The binder covered a surface of a Roadblock/LAMTOR2 domain-containing protein from Chlorobiales where the edge of a β-sheet ran beside a largely hydrophobic helical face. The 64-residue minibinder paired its third strand with that edge and laid its helix against the helical face. All structures were computed, and so was every judgment of whether binding rose, fell or held; nothing was measured.

Target sequence: MRNFSEVISLFRGLPSVEGVLLIDSDGLTLVSSFSDKDAHIALSPTFHLLLDGMFKTLETIGESANQVCIVQDARVIFAIPVYDLILVVYSQKQYLAELQAKLHDTAAILQAIAKPNFQTT

Starting binder, the first working design: RFIKGKLRVFLDKETKKYVIVPQAYDENGELLAEIQVISSNKSNPKKVAKALEFLKKLVEEIKQ

Here is the predicted structure of the unmutated complex.
């Protein structure tokens, strides 16, 4: 299944979106909209591990995170857990309501992609 | 450098679950980061402390 790369195309209609990442449970990037030269805009591997550890720790105590929002000087970063994956979206500080709706829709699509790849036993 | 922590808690009328939102602000009162936590109960000091710990780590990683 190659549908994870589809996640980037879901944001093409939103010019405020500066980058899209999909991160696995080990902090590795599965999908990136950034070119190699722009990869420095993405948060560090240490930050991805912090996000994964945070989401897992909250689940251990019976909580779930809906999203994390990080405000930088030039952009806003949203991180949304979808199963063991993390969707990370970099956006201009404008048009956030429209982005929130797209985040919700994209999370649902990622859930559908992850589910069809599991064998029923 | 200056980080002021706030904690917001509200009941989401549509989901009937509590939303716990630790927030970090700078000295000018502008938001630096937040975490939205969905919970079946109003708040728990252990959970609040853990969420604030993570928020602090996130802000420190970003400001490097």
């Amino acid at each position: 299944m190659r549908n994870f790369s589809e996640v980037i195309s879901l944001f093409r209609g939103l010019p405020s979106v500066e980058g899209v990442l999909l991160i696995d449970s080990d902090g590795l990037t599965l999908v990136s909209s950034f070119s190699d030269k722009d990869a420095h805009i993405a948060l560090s591997p240490t930050f991805h591990l912090l996000l994964d550890g945070m989401f897992k720790t909250l689940e251990t105590i019976g909580e779930s995170a809906n999203q994390v929002c990080i405000v930088q000087d030039a952009r806003v970063i949203f991180a949304i857990p979808v199963y063991d994956l993390i969707l990370v979206v970099y956006s201009q500080k404008q048009y956030l309501a429209e982005l929130q709706a797209k985040l919700h829709d994209t999370a649902a699509i990622l859930q559908a992609i992850a589910k069809p790849n599991f064998q029923t036993t | 450098r200056f980080i002021k922590g706030k904690l917001r808690v509200f009941l989401d009328k549509e989901t009937k679950k509590y939303v716990i939102v630790p927030q970090a602000y700078d000295e000018n009162g502008e938001l630096l980061a937040e975490i939205q936590v969905i919970s079946s109960n109003k708040s728990n000091p252990k959970k609040v402390a853990k969420a604030l710990e993570f928020l602090k780590k996130l802000v420190e990683e970003i400001k490097q």

## Round 1: Ala33Pro

Ala33, in the binder's third strand, only grazed target Cys69 and Ile70. The computed verdict on Ala33Pro was greatly reduced binding, and the edit was dropped. No reliable pose emerged. Proline constrains the backbone and lacks an amide hydrogen, so it probably distorted the pairing strand.

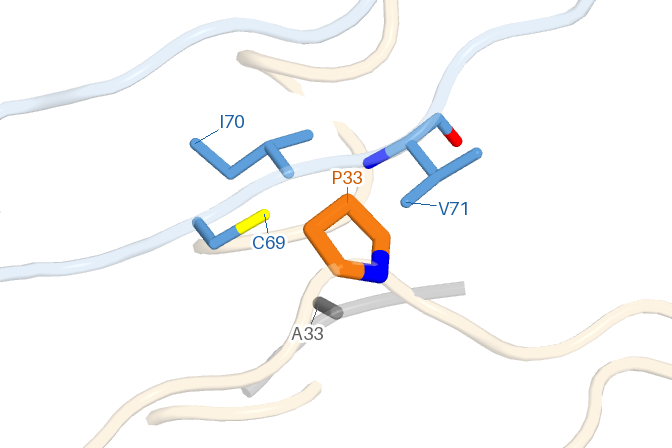
Ala33Pro overlaid on the earlier pose, with the old side chain gray, the new one orange, and target Cys69, Ile70 and Val71 blue. Only one of the repeated predictions is pictured each time, with dashes for its possible hydrogen bonds; the text counts only contacts that most of the models share.

## Round 2: Leu58Tyr

Leu58, on the binder's helix, rested against target Phe47. Leu58Tyr was predicted to weaken binding and was set aside. The variant could not be placed with confidence, but a bulky ring bearing a hydroxyl may have suited this hydrophobic patch poorly.

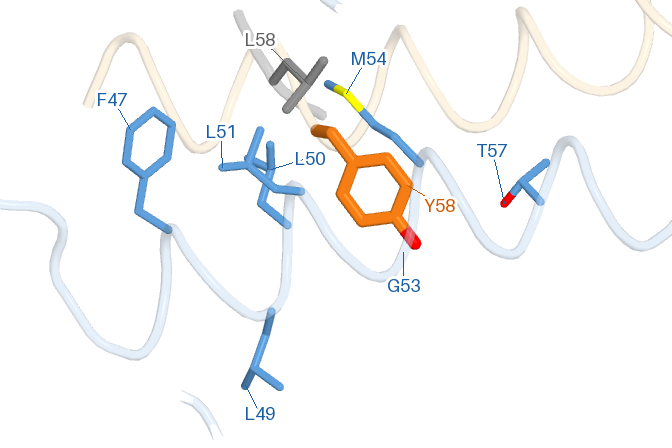
Leu58Tyr near target Phe47, Leu50, Leu51 and Met54.

## Round 3: Glu34Ile

Binder Glu34, in the pairing strand, lay against target Cys69 and shared a backbone hydrogen bond with it. Carrying Glu34Ile, the binder was severely impaired in modelled binding, so glutamate stayed. The pose was uncertain, leaving the loss unexplained, especially as isoleucine usually suits strands.

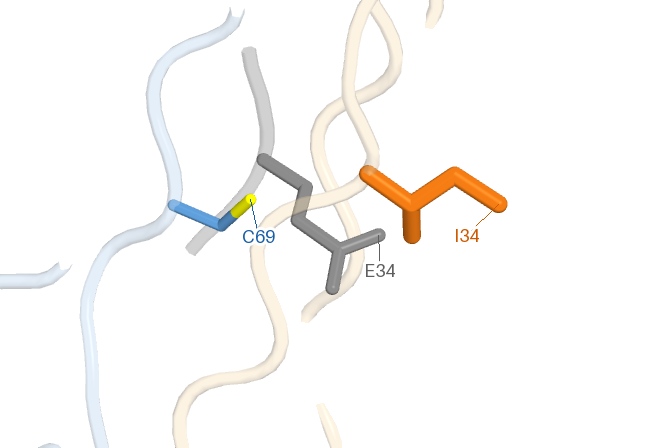
Glu34Ile overlaid on the earlier pose beside target Cys69.

## Round 4: Ile35Val

The next strand residue, Ile35, touched target Met54 and Val68. With Ile35Val, predicted affinity decreased relative to the working design, which was retained. No dependable pose was found; valine, one carbon shorter, may have underfilled the space between the target's helix and strand.

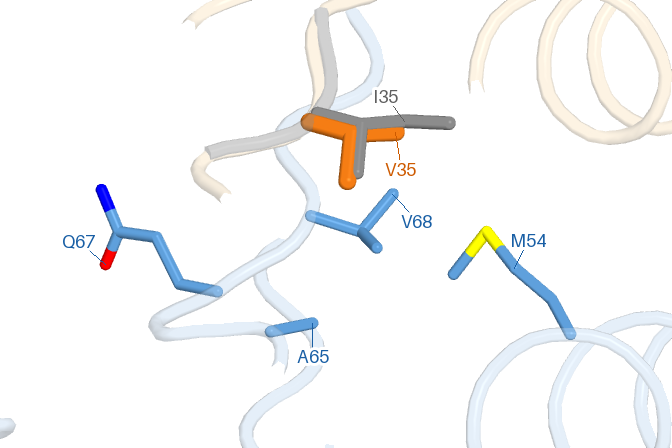
Ile35Val with target Met54, Ala65, Gln67 and Val68.

## Round 5: Gln36Thr

Binder Gln36 paired through its backbone with target Asn66 and Gln67, made another hydrogen bond to Asn66 and leaned on Gln67. Put simply, Gln36Thr was expected to make the binder stick more tightly, and it entered the working design.

Thr36 kept the backbone pairing and packed against Asn66 without the extra hydrogen bond. Elsewhere, binder Glu34 stopped packing against target Cys69, and binder Lys47 lost its salt bridge to target Glu63. Threonine's preference for strands plausibly outweighed these losses.

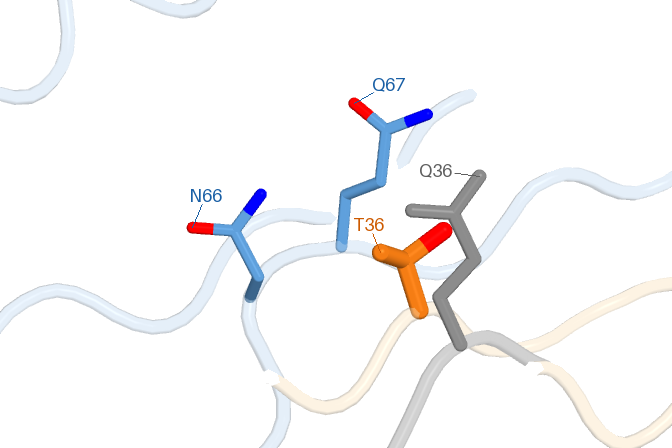
Gln36Thr beside target Asn66 and Gln67.

## Round 6: Ala51Leu/Ile62Val

On the binder's helix, Ala51 touched target Leu58, while Ile62 touched target Phe47 and Ile70. The predicted verdict on Ala51Leu/Ile62Val was improved binding, and both edits were carried forward.

The new leucine reached target Met54 and Thr57 as well as Leu58. Val62 kept Phe47 and exchanged Ile70 for target Gln72, with which it also made a backbone hydrogen bond. Binder Phe54 shifted from target Thr57 to Leu50. Fuller packing between the helices may have helped, but neither edit was tested alone.

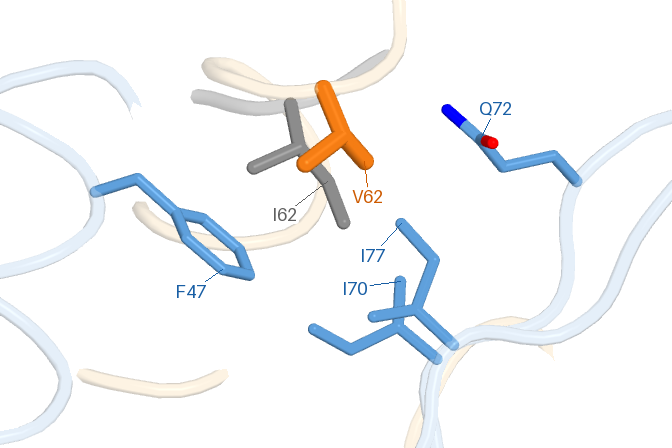
Ile62Val among target Phe47, Ile70, Gln72 and Ile77.

## Round 7: Leu32Met/Leu58Trp

Binder Leu32 paired through its backbone with target Val71, and binder Leu58 now sat among target Phe47, Leu50, Leu51 and Met54. Leu32Met/Leu58Trp was expected to weaken binding greatly, and neither edit was kept.

Met32 preserved the pairing. Trp58 traded Phe47 and Leu50 for target Val68 and Ile70, while binder Ala33, Glu61 and Val62 lost contacts with target Ile70, Ser44 and Phe47, respectively. Crowding by the large indole seemed likely, although methionine could have contributed.

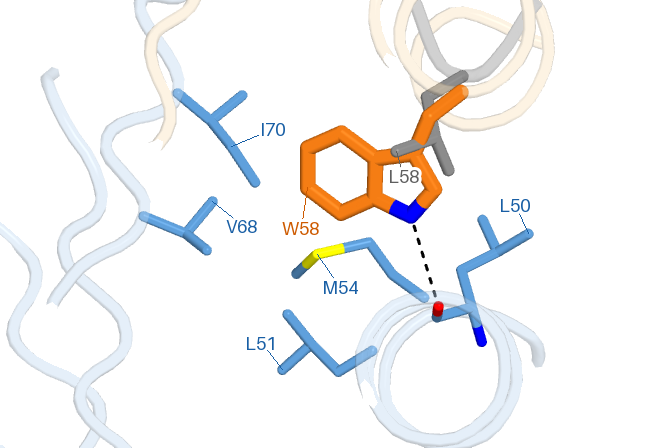
Leu58Trp with target Leu50, Leu51, Met54, Val68 and Ile70, the old binder overlaid on the new pose.

## Round 8: Glu34His/Phe54Met

Binder Glu34 still held its backbone bond to target Cys69, and Phe54, on the binder's helix, covered target Leu50, Gly53 and Met54. Carrying Glu34His/Phe54Met, the binder was about unchanged in predicted binding, so the working design stood.

His34 kept the bond and added packing against Cys69. The methionine lost target Leu50, which binder Glu61 picked up. Both edits may have been tolerated, or their effects may have cancelled.

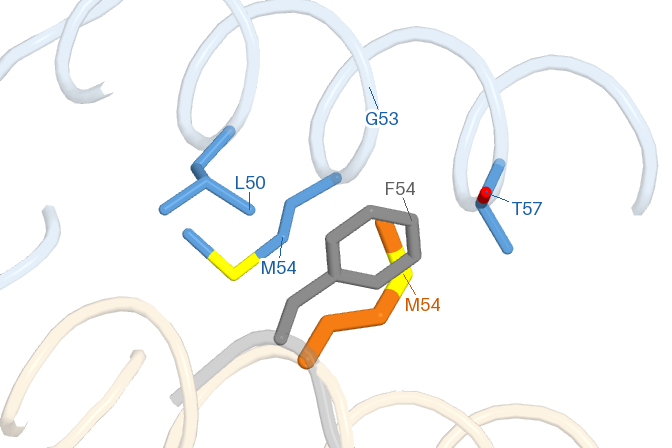
Phe54Met facing target Leu50, Gly53, Met54 and Thr57.

## Round 9: Leu58Glu

This edit replaced the binder leucine lying against target Phe47, Leu50, Leu51 and Met54. With Leu58Glu, computed affinity fell far below that of the working design, and leucine stayed. No trustworthy pose resulted, probably because burying a carboxylate among nonpolar side chains is costly.

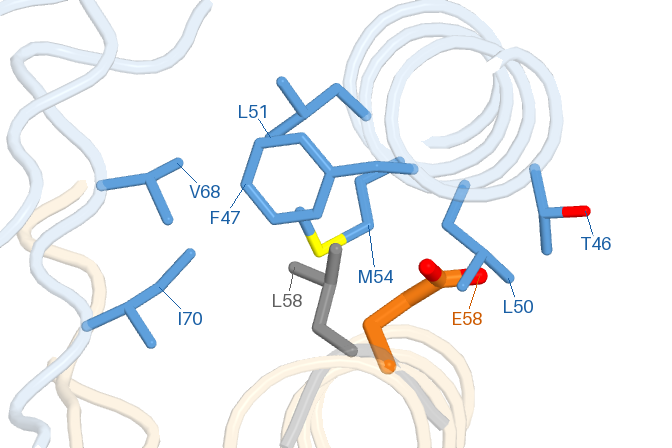
Leu58Glu overlaid on the earlier pose among target Phe47, Leu50, Leu51, Met54 and Ile70.

## Round 10: Ser43Leu

Ser43, in the loop before the binder's helix, made only glancing contact with target Glu63. In short, Ser43Leu was predicted to tighten binding, and it joined the working design. Leu43 settled against target Leu58, presumably extending the hydrophobic interface in a way that a small, polar serine could not.

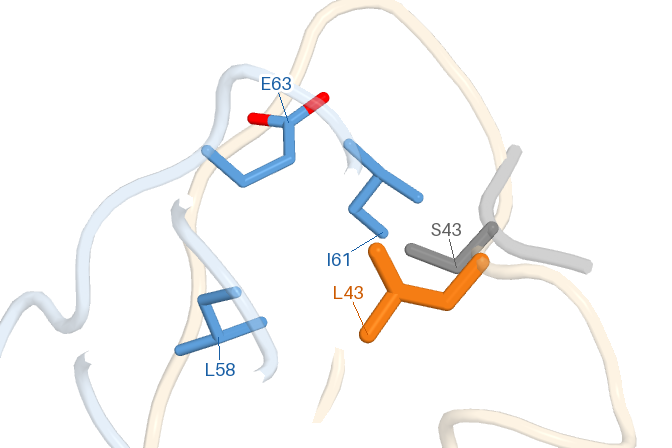
Ser43Leu near target Leu58, Ile61 and Glu63.

## Round 11: Ile38Asp

Ile38, late in the binder's pairing strand, leaned on target Asn66. The modelled verdict on Ile38Asp was sharply reduced binding, and it was discarded.

Asp38 hydrogen-bonded to Asn66 and paired with the backbone of target Ser64, but binder Lys47 and Leu51 lost contacts with target Thr60 and Thr57, respectively. The new bonds apparently could not repay the lost packing and aspartate's poor fit to strands.

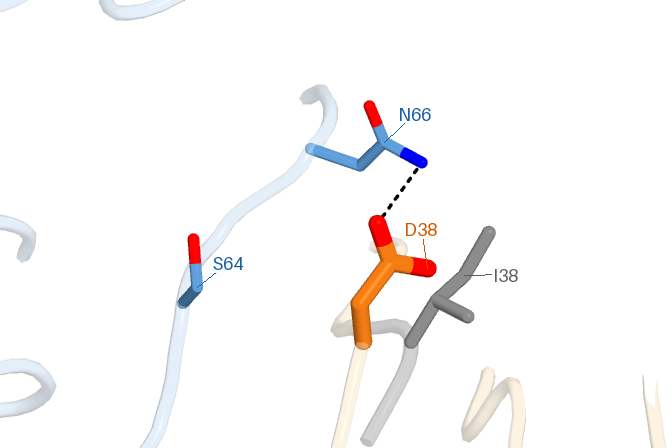
Ile38Asp beside target Ser64 and Asn66.

## Round 12: Glu61Phe

Near the end of the binder's helix, Glu61 hydrogen-bonded to target Ser44 and touched Thr46 and Phe47. The prediction was that Glu61Phe weakened binding, so glutamate remained.

Phe61 touched all three and target Ile70, but could not make the hydrogen bond. Although binder Lys47 regained its salt bridge, binder Ala33, Ile35 and Val37 each lost a contact, suggesting that the ring disturbed the strand's seating.

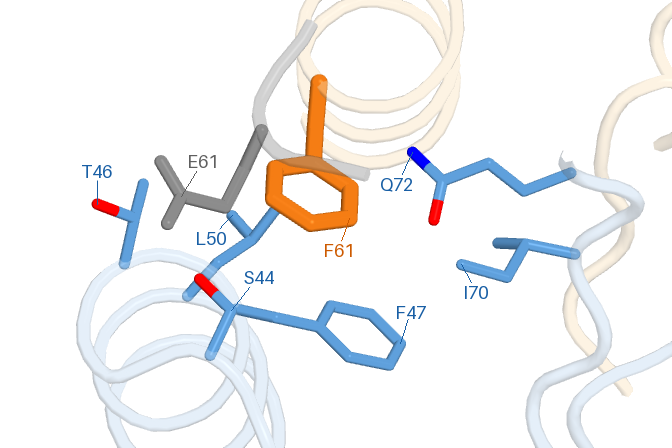
Glu61Phe with target Ser44, Thr46, Phe47 and Ile70.

## Round 13: Ser39Ala

Ser39, at the end of the binder's pairing strand, hydrogen-bonded to target Glu63. Carrying Ser39Ala, the binder was greatly impaired in computed binding, and the edit was rejected. Ala39 scarcely reached Glu63, and binder Leu58 lost target Ile70. The missing hydroxyl had probably anchored this end of the strand.

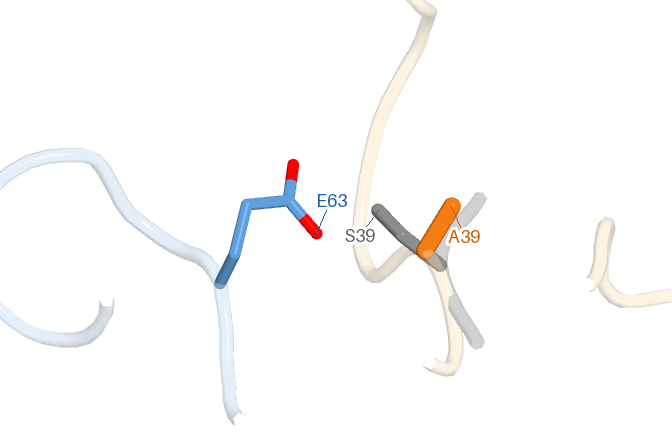
Ser39Ala beside target Glu63.

## Round 14: Ser40Lys

Binder Ser40, in the adjoining loop, had no lasting contact with the target. With Ser40Lys, expected affinity decreased, and serine was kept. Lysine found no steady partner either. Binder Lys47 regained its salt bridge while Ala33, Ile35 and Val37 lost contacts, but nothing at the edited position explained the result.

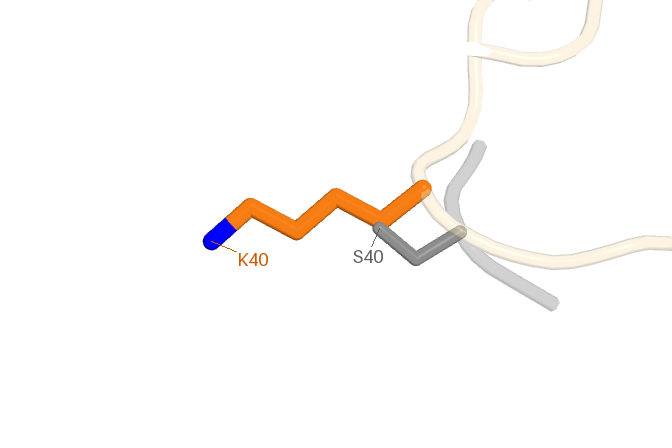
Ser40Lys, with no target residue close enough to draw.

## Round 15: Ile38Asp/Ser39Ala

These strand edits replaced Ile38, which touched target Asn66, and Ser39, which bonded to target Glu63. Put simply, Ile38Asp/Ser39Ala was predicted to make the binder stick far less tightly, and the pair was dropped. Asp38 again bonded to target Ser64 and Asn66, while Ala39 hardly met Glu63. Neither edit appeared to rescue the other.

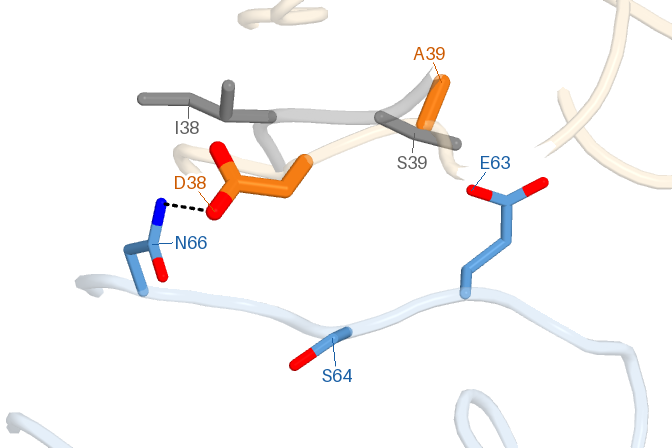
Ile38Asp/Ser39Ala with target Glu63, Ser64 and Asn66.

## Round 16: Tyr25Phe/Ser39Ala

Tyr25, in the binder's second strand, made no consistent target contact, whereas Ser39 bonded to target Glu63. The computed verdict on Tyr25Phe/Ser39Ala was greatly reduced binding, leaving the working design unchanged. Phe25 gained no steady contact, and the Glu63 bond vanished again. Given its effect alone, Ser39Ala probably sufficed to explain the loss.

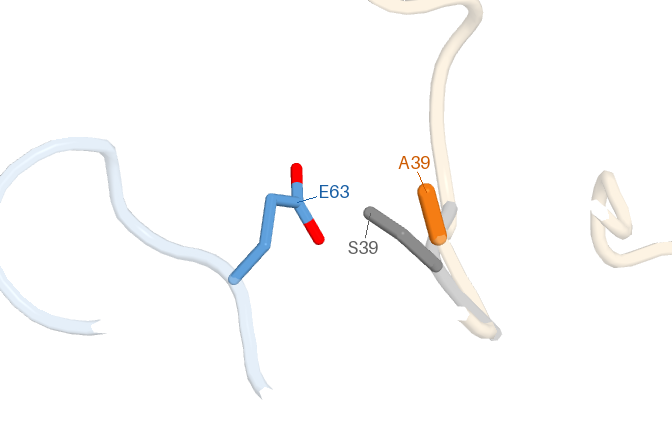
Ser39Ala in the double variant, beside target Glu63.

## What the target wanted

The best design carried Gln36Thr/Ser43Leu/Ala51Leu/Ile62Val and was predicted, with a confidently modelled interface, to bind far better than the starting binder.

Final sequence: RFIKGKLRVFLDKETKKYVIVPQAYDENGELLAEITVISSNKLNPKKVAKLLEFLKKLVEEVKQ

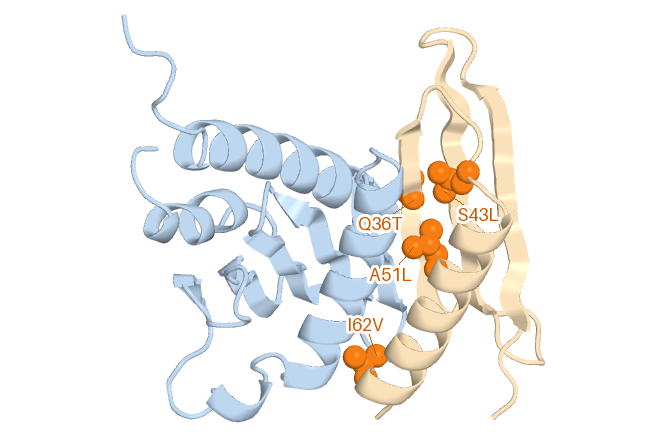
The final complex, with the target pale blue, the binder pale orange and side chains that differ from the start as orange spheres.

Along the sheet edge, the predictions favored a regular binder strand paired through positions 32, 34 and 36. They preferred the β-branched residues Ile35, Thr36 and Ile38, with a hydroxyl at 39 for target Glu63. They disfavored proline at 33, isoleucine at 34, the shorter valine at 35, aspartate at 38, alanine at 39 and lysine at loop position 40.

Against the helical face, they favored nonpolar side chains of moderate size: binder Leu43 and Leu58, and Leu51 together with Val62. Binder position 58 did better with leucine than with an aromatic ring or a charge, and position 61 did better with a glutamate that reached target Ser44 than with phenylalanine. Extra hydrogen bonds or a salt bridge did not raise predicted affinity in variants that gave up this packing or these polar anchors.